Researcher: Here are the two chains, each numbered sequentially from its first residue. The target is the BRCT domain-containing protein from Dehalococcoidia bacterium, possibly one domain of it: MAEKVETEKLPLAGKEFVITGRLESLSRQEAEEKIKALGGTAKDNVTKKTTYLVRGADPGGTKLVKAQELGTPQIDEKELLRILEGKS
The binder is a nanobody, and its starting sequence is: QVQLQESGGGLVQAGGSLRLSCAASGNIYSTDVMGWYRQAPGKEREFVAAISRSGITAYADSVKGRFTISRDNAKNTVYLQMNSLKPEDTAVYYCASDQDLYWGQGTQVTVSS
How does the starting design sit?

Modeller: Its three CDRs and part of its framework cover a helical stretch of the target, Gly61 to Glu69, plus nearby loops. Everything here, structures and outcomes alike, is computed; no assay has tested any of it.

In the model, binder Asp32 forms a salt bridge with target Lys66, though it also lies near the like-charged Glu69. Binder Val33, Ala50 and Ile56 cover Thr62, Val65 and neighbouring side chains, while Ser54 hydrogen-bonds to Glu69. In CDR3, Gln99 rests against Asn45, Val46, Lys63 and Lys66 and hydrogen-bonds to the backbone of Val46; its own backbone bonds to Lys63. Asp100 hydrogen-bonds to Thr62. From the framework, Tyr37 and Phe47 meet Gly60 and Gly61, and Glu44 pairs with Arg22.

Researcher: First, D32R, replacing the CDR1 acid that pairs with target Lys66. I'm worried it might wreck the predicted binding. Should I be?

Modeller: Yes, binding is predicted to worsen, so the running best stays. Arg32 only grazes Lys66, and Ser54 loses its bond to Glu69. Placing a positive side chain near a target lysine probably causes repulsion where there was attraction.

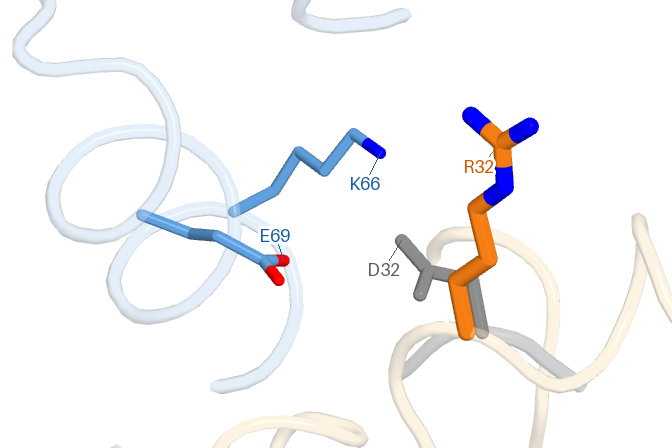
D32R near target Lys66 and Glu69, with the old side chain in gray, the new one in orange and the target's residues in blue. Only one of the repeated predictions is pictured each time, with dashes for its possible hydrogen bonds; the text goes by what most predictions agree on, which may be fewer bonds.

Researcher: Next is S52K in CDR2, where the serine makes only slight contact with target Val65 and Glu69. Explain how it changes predicted binding.

Modeller: It is predicted to erode binding severely, and the running best is unchanged. The model gives no dependable placement for Lys52, so its contacts can't be read. Lysine is much longer than serine and charged, which may suit this spot poorly.

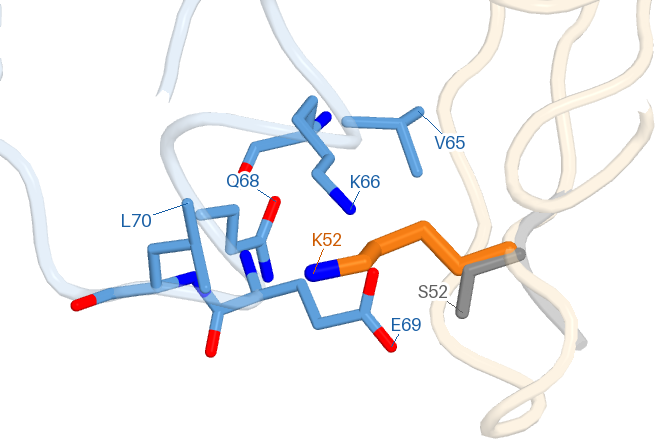
S52K laid onto the earlier design's pose, with target Val65, Lys66, Gln68, Glu69 and Leu70.

Researcher: The next step is Q99Y, at the CDR3 residue that touches Asn45, Val46, Lys63 and Lys66. With respect to the target, is this variant predicted to bind more tightly than the running best?

Modeller: No; predicted binding is far weaker, and the substitution is dropped. The interface can't be modelled with confidence. Tyrosine swaps a flexible amide for a bulky aromatic ring, which probably can't replace glutamine's mix of packing and hydrogen bonding.

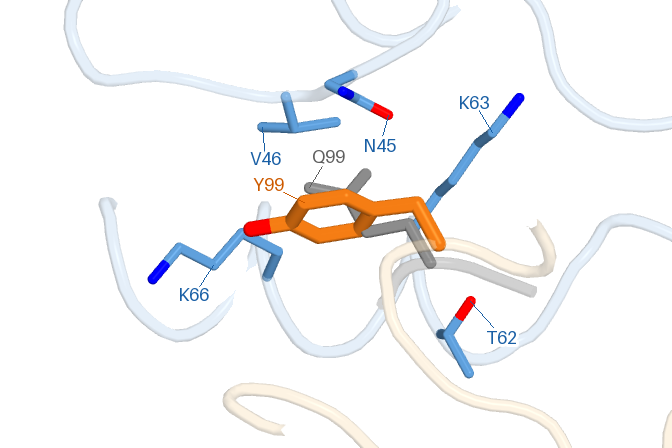
Q99Y beside target Asn45, Val46, Thr62, Lys63 and Lys66.

Researcher: Now D32G and A50D together. Asp32 holds Lys66, and Ala50 sits against Thr62 and Val65. Is predicted binding to the target preserved in this variant?

Modeller: No, it's predicted to be greatly reduced, so the running best stands. Neither new residue has a reliable position. Glycine has no side chain to pair with Lys66, and the new acid would face partly nonpolar surface, but the pair can't be separated.

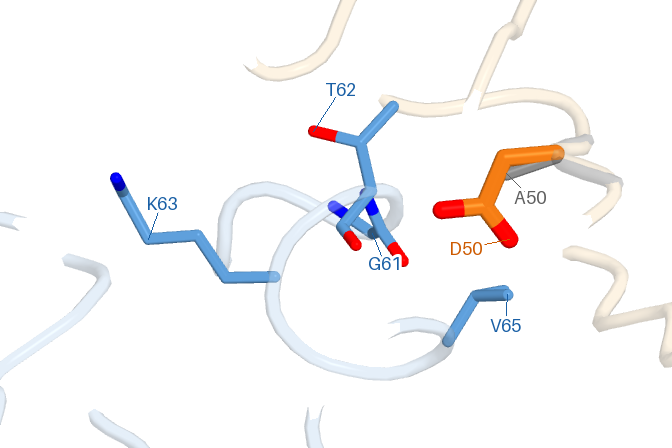
A50D laid onto the earlier design's pose, with target Gly61, Thr62, Lys63 and Val65.

Researcher: The next step combines S54N, I56T and D100M. Ser54 bonds to Glu69, Ile56 covers Val65, Gln68 and Glu69, and Asp100 bonds to Thr62. Would you expect the trio to help this binder engage the target?

Modeller: No, the prediction is that it hinders engagement, and it isn't kept. Thr56 still covers the same three residues, but Asn54 and Met100 hold no lasting contact. Phe47 gains Pro59 and Leu64, while Val33 leaves Lys66. Losing the polar contacts at 54 and 100 may matter, though the shares are unknown.

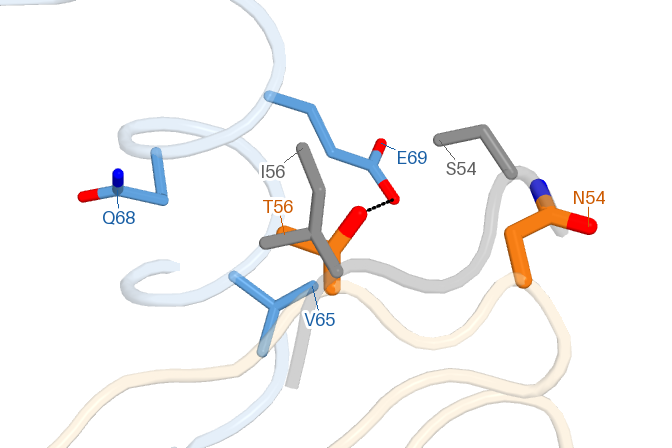
I56T and S54N near target Val65, Gln68 and Glu69.

Researcher: Then D32K, A50L and Q99W together, at the Lys66 salt bridge, the Thr62 and Val65 contact, and the CDR3 glutamine. What consequence do they have for predicted binding?

Modeller: Binding is predicted to become much weaker, leaving the running best in place. No trustworthy interface emerges. Lys32 would set positive charge against Lys66, a likely problem, but the larger side chains at 50 and 99 could contribute too.

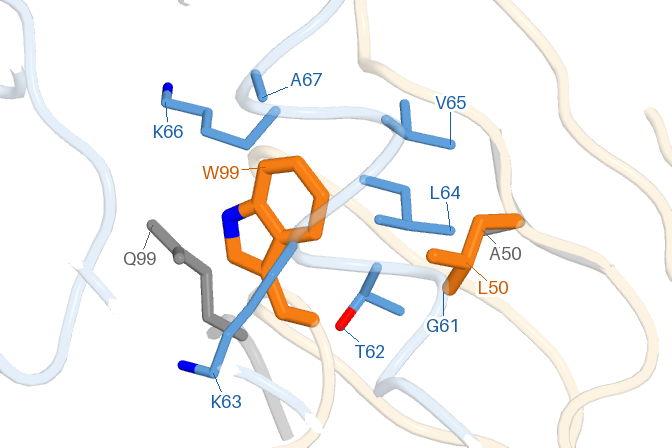
Q99W and A50L laid onto the earlier design's pose, with target Gly61, Thr62, Lys63, Leu64, Val65, Lys66 and Ala67.

Researcher: Next, V33R, I51Y and S52T. Val33 covers Thr62, Val65 and Lys66; Ile51 and Ser52 make only light contact there. I'm worried this set might wreck the predicted binding. Should I be?

Modeller: Yes, a large loss is predicted, and the running best carries on. The new side chains can't be placed reliably. Arg33 would bring positive charge towards Lys66, a plausible cost, but nothing here isolates it.

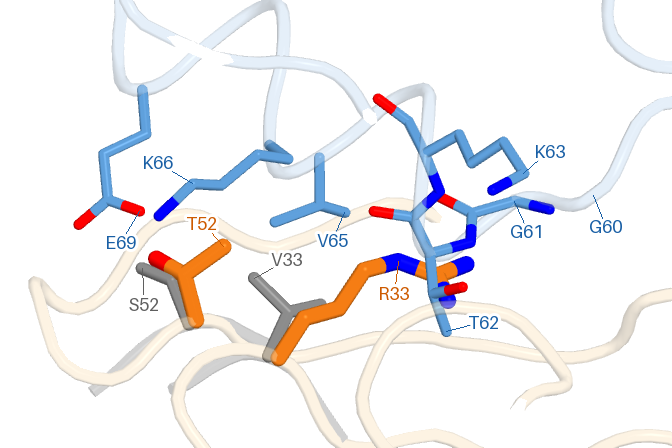
V33R and S52T laid onto the earlier design's pose, with target Gly60, Gly61, Thr62, Lys63, Val65, Lys66 and Glu69.

Researcher: Now A58L with D100E. Ala58 just brushes Val65, and Asp100 bonds to Thr62. Explain how the pair changes predicted binding.

Modeller: It is predicted to boost binding, so this becomes the running best. Leu58 covers Leu64 and Val65. Glu100 rests against Gly60 and Thr62, and bonds to Thr62 and to the backbone of Gly61 and Thr62. Asp98 now pairs with Lys66 and Ser52 bonds to Glu69, while Glu44 lets go of Arg22. More nonpolar surface at 58 and a longer acid at 100 both fit the gain, but the credit is shared.

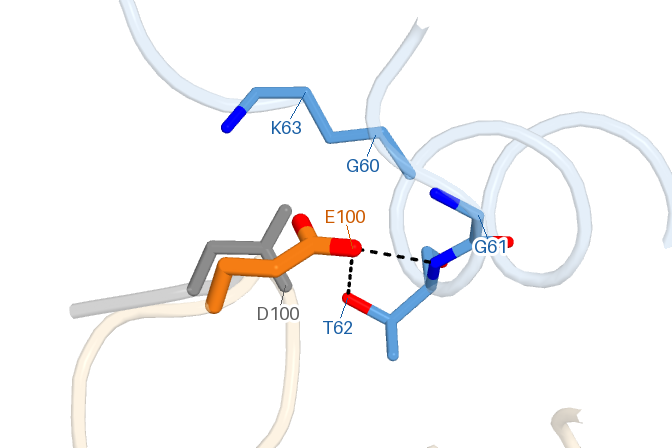
D100E beside target Gly60, Gly61, Thr62 and Lys63.

Researcher: On that design, the next step is S52K, Q99V and E100K. Ser52 bonds to Glu69, Gln99 reaches Asn45, Val46 and Lys63, and Glu100 bonds around Thr62. With respect to the target, is this variant predicted to bind more tightly than the running best?

Modeller: No; binding is predicted to be far weaker, and all three are set aside. The model can't settle on an interface. Valine lacks glutamine's polar group, and Lys100 reverses a charge near target Lys63; either could hurt, as could Lys52.

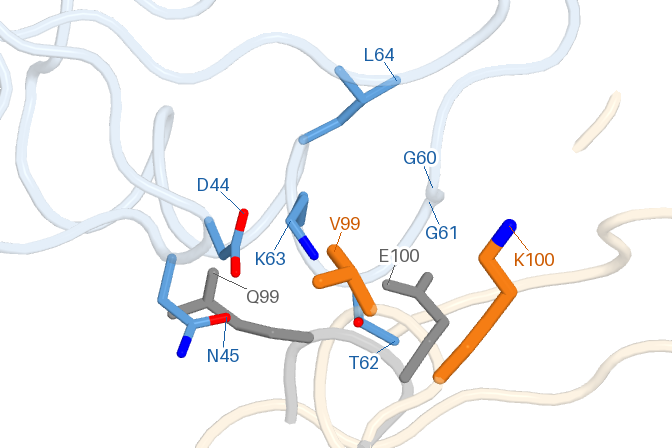
Q99V and E100K laid onto the earlier design's pose, with target Asp44, Asn45, Gly60, Gly61, Thr62, Lys63 and Leu64.

Researcher: Next come T57I, D98N and L101R. Asp98 pairs with Lys66; Thr57 and Leu101 have no lasting target contact. Is predicted binding preserved in this variant?

Modeller: Preserved and improved, according to the prediction, so the trio is carried forward. Asn98 merely brushes Asn45, and Ile57 and Arg101 still touch nothing steadily. Gln99 regains Lys66 and Glu100 adds a bond to the backbone of Lys63, but Ser52 loses Glu69. These mixed changes don't clearly explain the gain or say which substitution earns it.

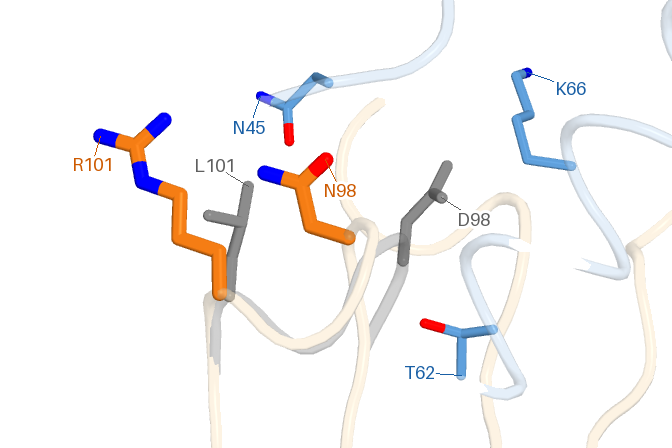
D98N and L101R, with target Asn45, Thr62 and Lys66.

Researcher: Now I56D alone, where the isoleucine covers Val65, Gln68 and Glu69. Would you expect it to help this binder engage the target?

Modeller: No, it is predicted to hinder engagement badly, and the running best stays. The binder shifts to a different pose, in which Asp56 meets Gly61 and Thr62 and bonds to Thr62. A negative charge is probably unwelcome in the original spot, beside Val65 and the acidic Glu69.

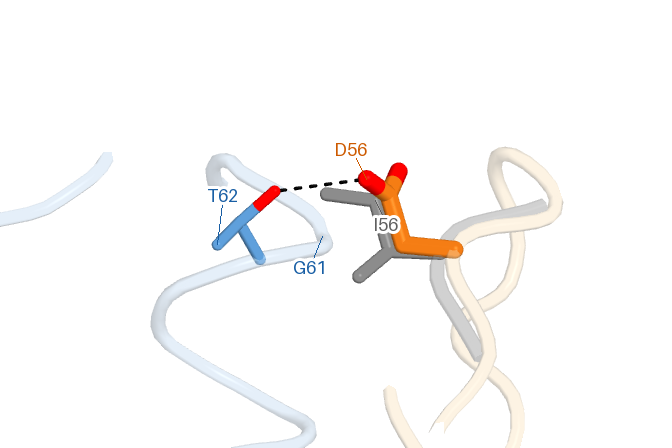
I56D with the old binder laid onto the new pose, beside target Gly61 and Thr62.

Researcher: The next step is V33F with S54F. Val33 covers Thr62, Val65 and Lys66, and Ser54 bonds to Glu69. What consequence does the pair have for predicted binding?

Modeller: Binding is predicted to become much weaker, so neither is kept. The modelled contacts are too uncertain to interpret. Phenylalanine's side chain can't replace serine's hydrogen bond to Glu69, which may be part of the cost; the effect of Phe33 can't be separated.

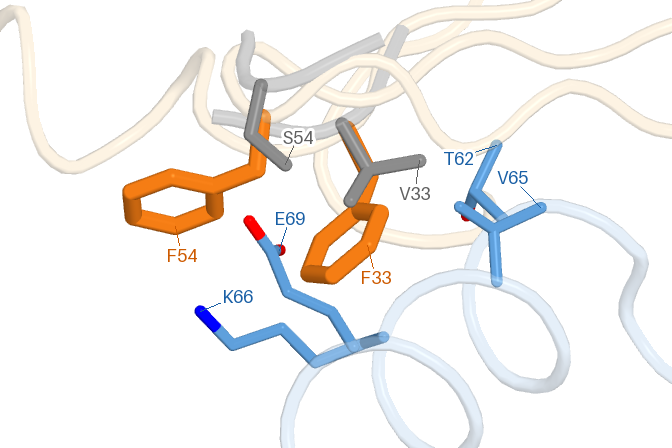
V33F and S54F laid onto the earlier design's pose, with target Thr62, Val65, Lys66 and Glu69.

Researcher: Then D32K with S52T. Asp32 pairs with Lys66, while Ser52 again has only slight contact with Val65 and Glu69. I'm worried these might wreck the predicted binding. Should I be?

Modeller: Yes, a large loss is predicted, and the running best is unchanged. Thr52 actually covers Val65 and Glu69 and bonds to Glu69, and Glu100 pairs with Lys63. Lys32, however, finds no steady partner. Losing the attraction to Lys66 is the likelier problem, though the two weren't tried separately.

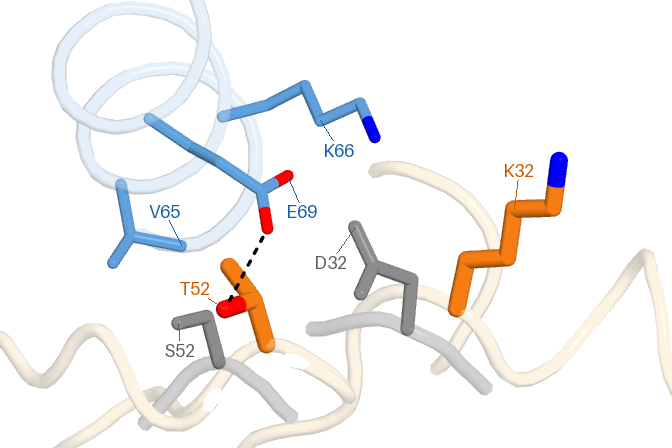
S52T and D32K near target Val65, Lys66 and Glu69.

Researcher: Next, T31V in CDR1, where the threonine has no steady target contact. Explain how it changes predicted binding.

Modeller: It is predicted to boost binding, and it joins the running best. Val31 doesn't touch the target steadily either. Nearby, Asp32 now rests against Lys66 as well as pairing with it, and Ser52 regains its bond to Glu69. Any benefit is probably indirect; the contacts don't show how it arises.

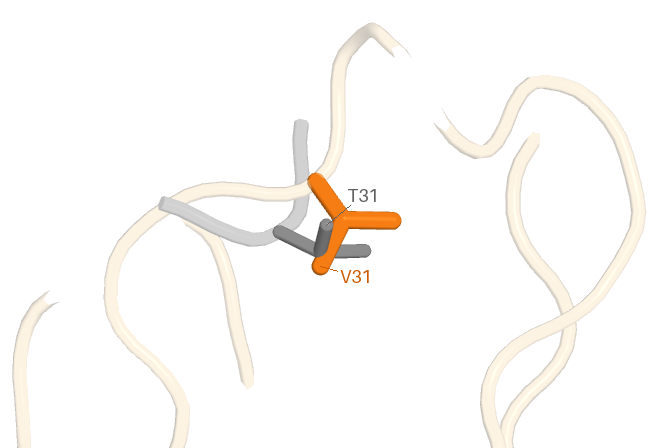
T31V, with no target residue close enough to be drawn.

Researcher: Now N98D, restoring the earlier acid where the asparagine just brushes Thr62. With respect to the target, is this variant predicted to bind more tightly than the running best?

Modeller: No; binding is predicted to be weaker, so Asn98 stays. Asp98 doesn't recover its salt bridge with Lys66 and has no steady contact. Asp32 no longer rests against Lys66, and Glu100 loses the Lys63 backbone. An acid without a partner may simply be less favourable here than a neutral amide.

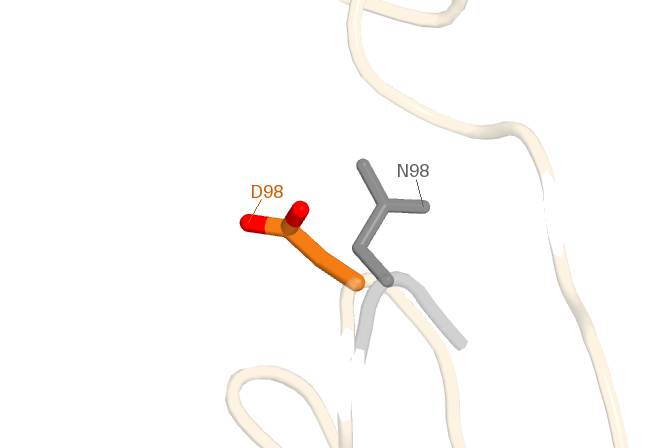
N98D, with no target residue close enough to be drawn.

Researcher: The next step is D32M with I51L. Asp32 pairs with Lys66 and rests against it; Ile51 lightly touches Val65. Is predicted binding preserved in this variant?

Modeller: No, it's predicted to be sharply reduced, and the running best holds. No contacts can be read reliably. Methionine is uncharged, so it can't form the salt bridge with Lys66, a likely cost, although I51L isn't ruled out.

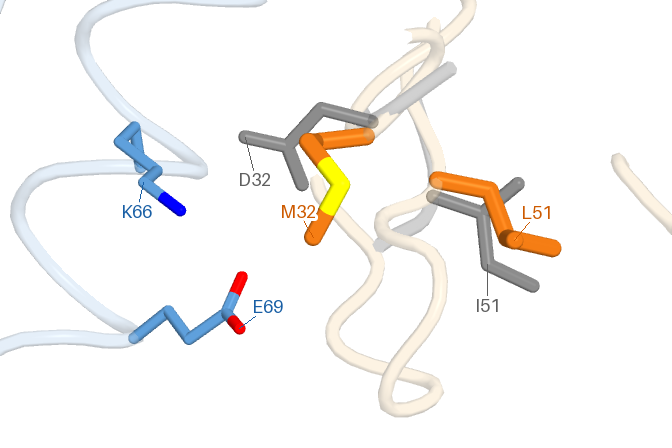
D32M and I51L near target Lys66 and Glu69.

Researcher: Then D32G, G35Q and L58F. Asp32 holds Lys66, Gly35 lightly meets Thr62, and Leu58 covers Leu64 and Val65. Would you expect these to help this binder engage the target?

Modeller: No, they are predicted to hinder engagement severely, and none is kept. The model offers no firm interface. Removing the charge that pairs with Lys66 probably hurts, but the bulkier residues at 35 and 58 may also contribute.

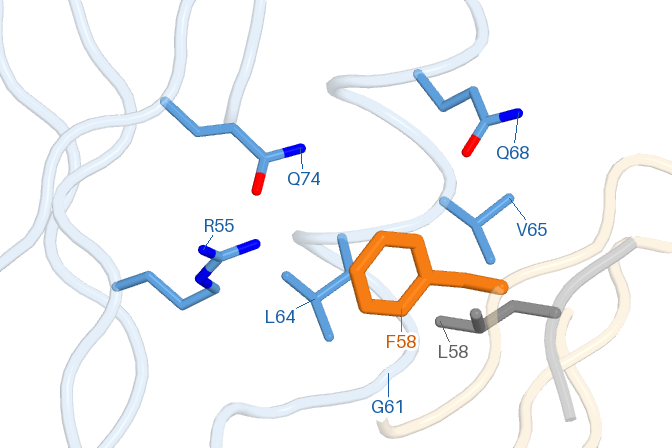
L58F, with target Arg55, Gly61, Leu64, Val65, Gln68 and Gln74.

Researcher: Which design is best overall, then?

Modeller: The one reached with T31V. It also carries T57I, A58L, D98N, D100E and L101R, and is predicted to bind far better than the start. Its sequence is: QVQLQESGGGLVQAGGSLRLSCAASGNIYSVDVMGWYRQAPGKEREFVAAISRSGIILYADSVKGRFTISRDNAKNTVYLQMNSLKPEDTAVYYCASNQERYWGQGTQVTVSS

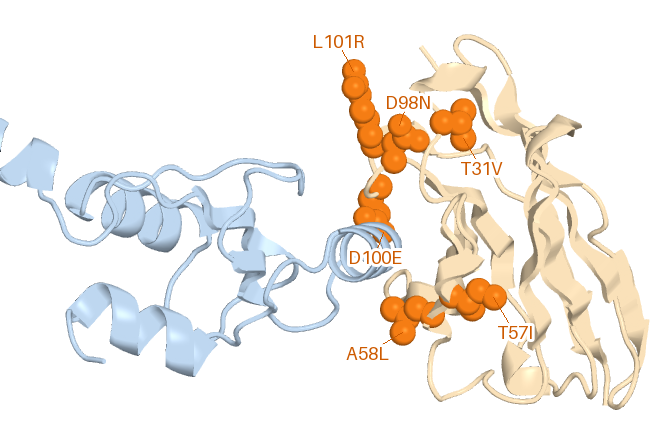
The whole final complex, with the target in pale blue, the binder in pale orange and the side chains that differ from the start as orange spheres.

Researcher: What does this target want from a binder?

Modeller: The predictions favor an acid at binder position 32, facing target Lys66. Arginine there is worse by itself, and every set containing lysine, glycine or methionine fares far worse, though those sets are confounded.

Around Thr62, Leu64 and Val65, they favor modest nonpolar side chains: Val33, Ala50, Ile56 and Leu58. Aspartate at 56 is clearly disfavored, while threonine can keep the contacts. Charged or larger replacements at 33 and 50 appear only in losing combinations, so caution fits better than a firm rule.

Near Glu69, small hydroxyl side chains at 52 and 54 suit the site. Lysine at 52 is strongly disfavored; threonine can make the bond, but its own effect is unresolved.

In CDR3, keep Gln99 for its combined packing and hydrogen bonds: tyrosine alone is far worse, and no set with tryptophan or valine succeeds. Glu100 makes a rich network around Gly61, Thr62 and Lys63, though its gain came alongside Leu58. At 98, asparagine is favored over aspartate in the final background. Val31 helps without steady target contact, so residues beside the interface deserve attention too. The separate contributions of Ile57 and Arg101 remain unknown.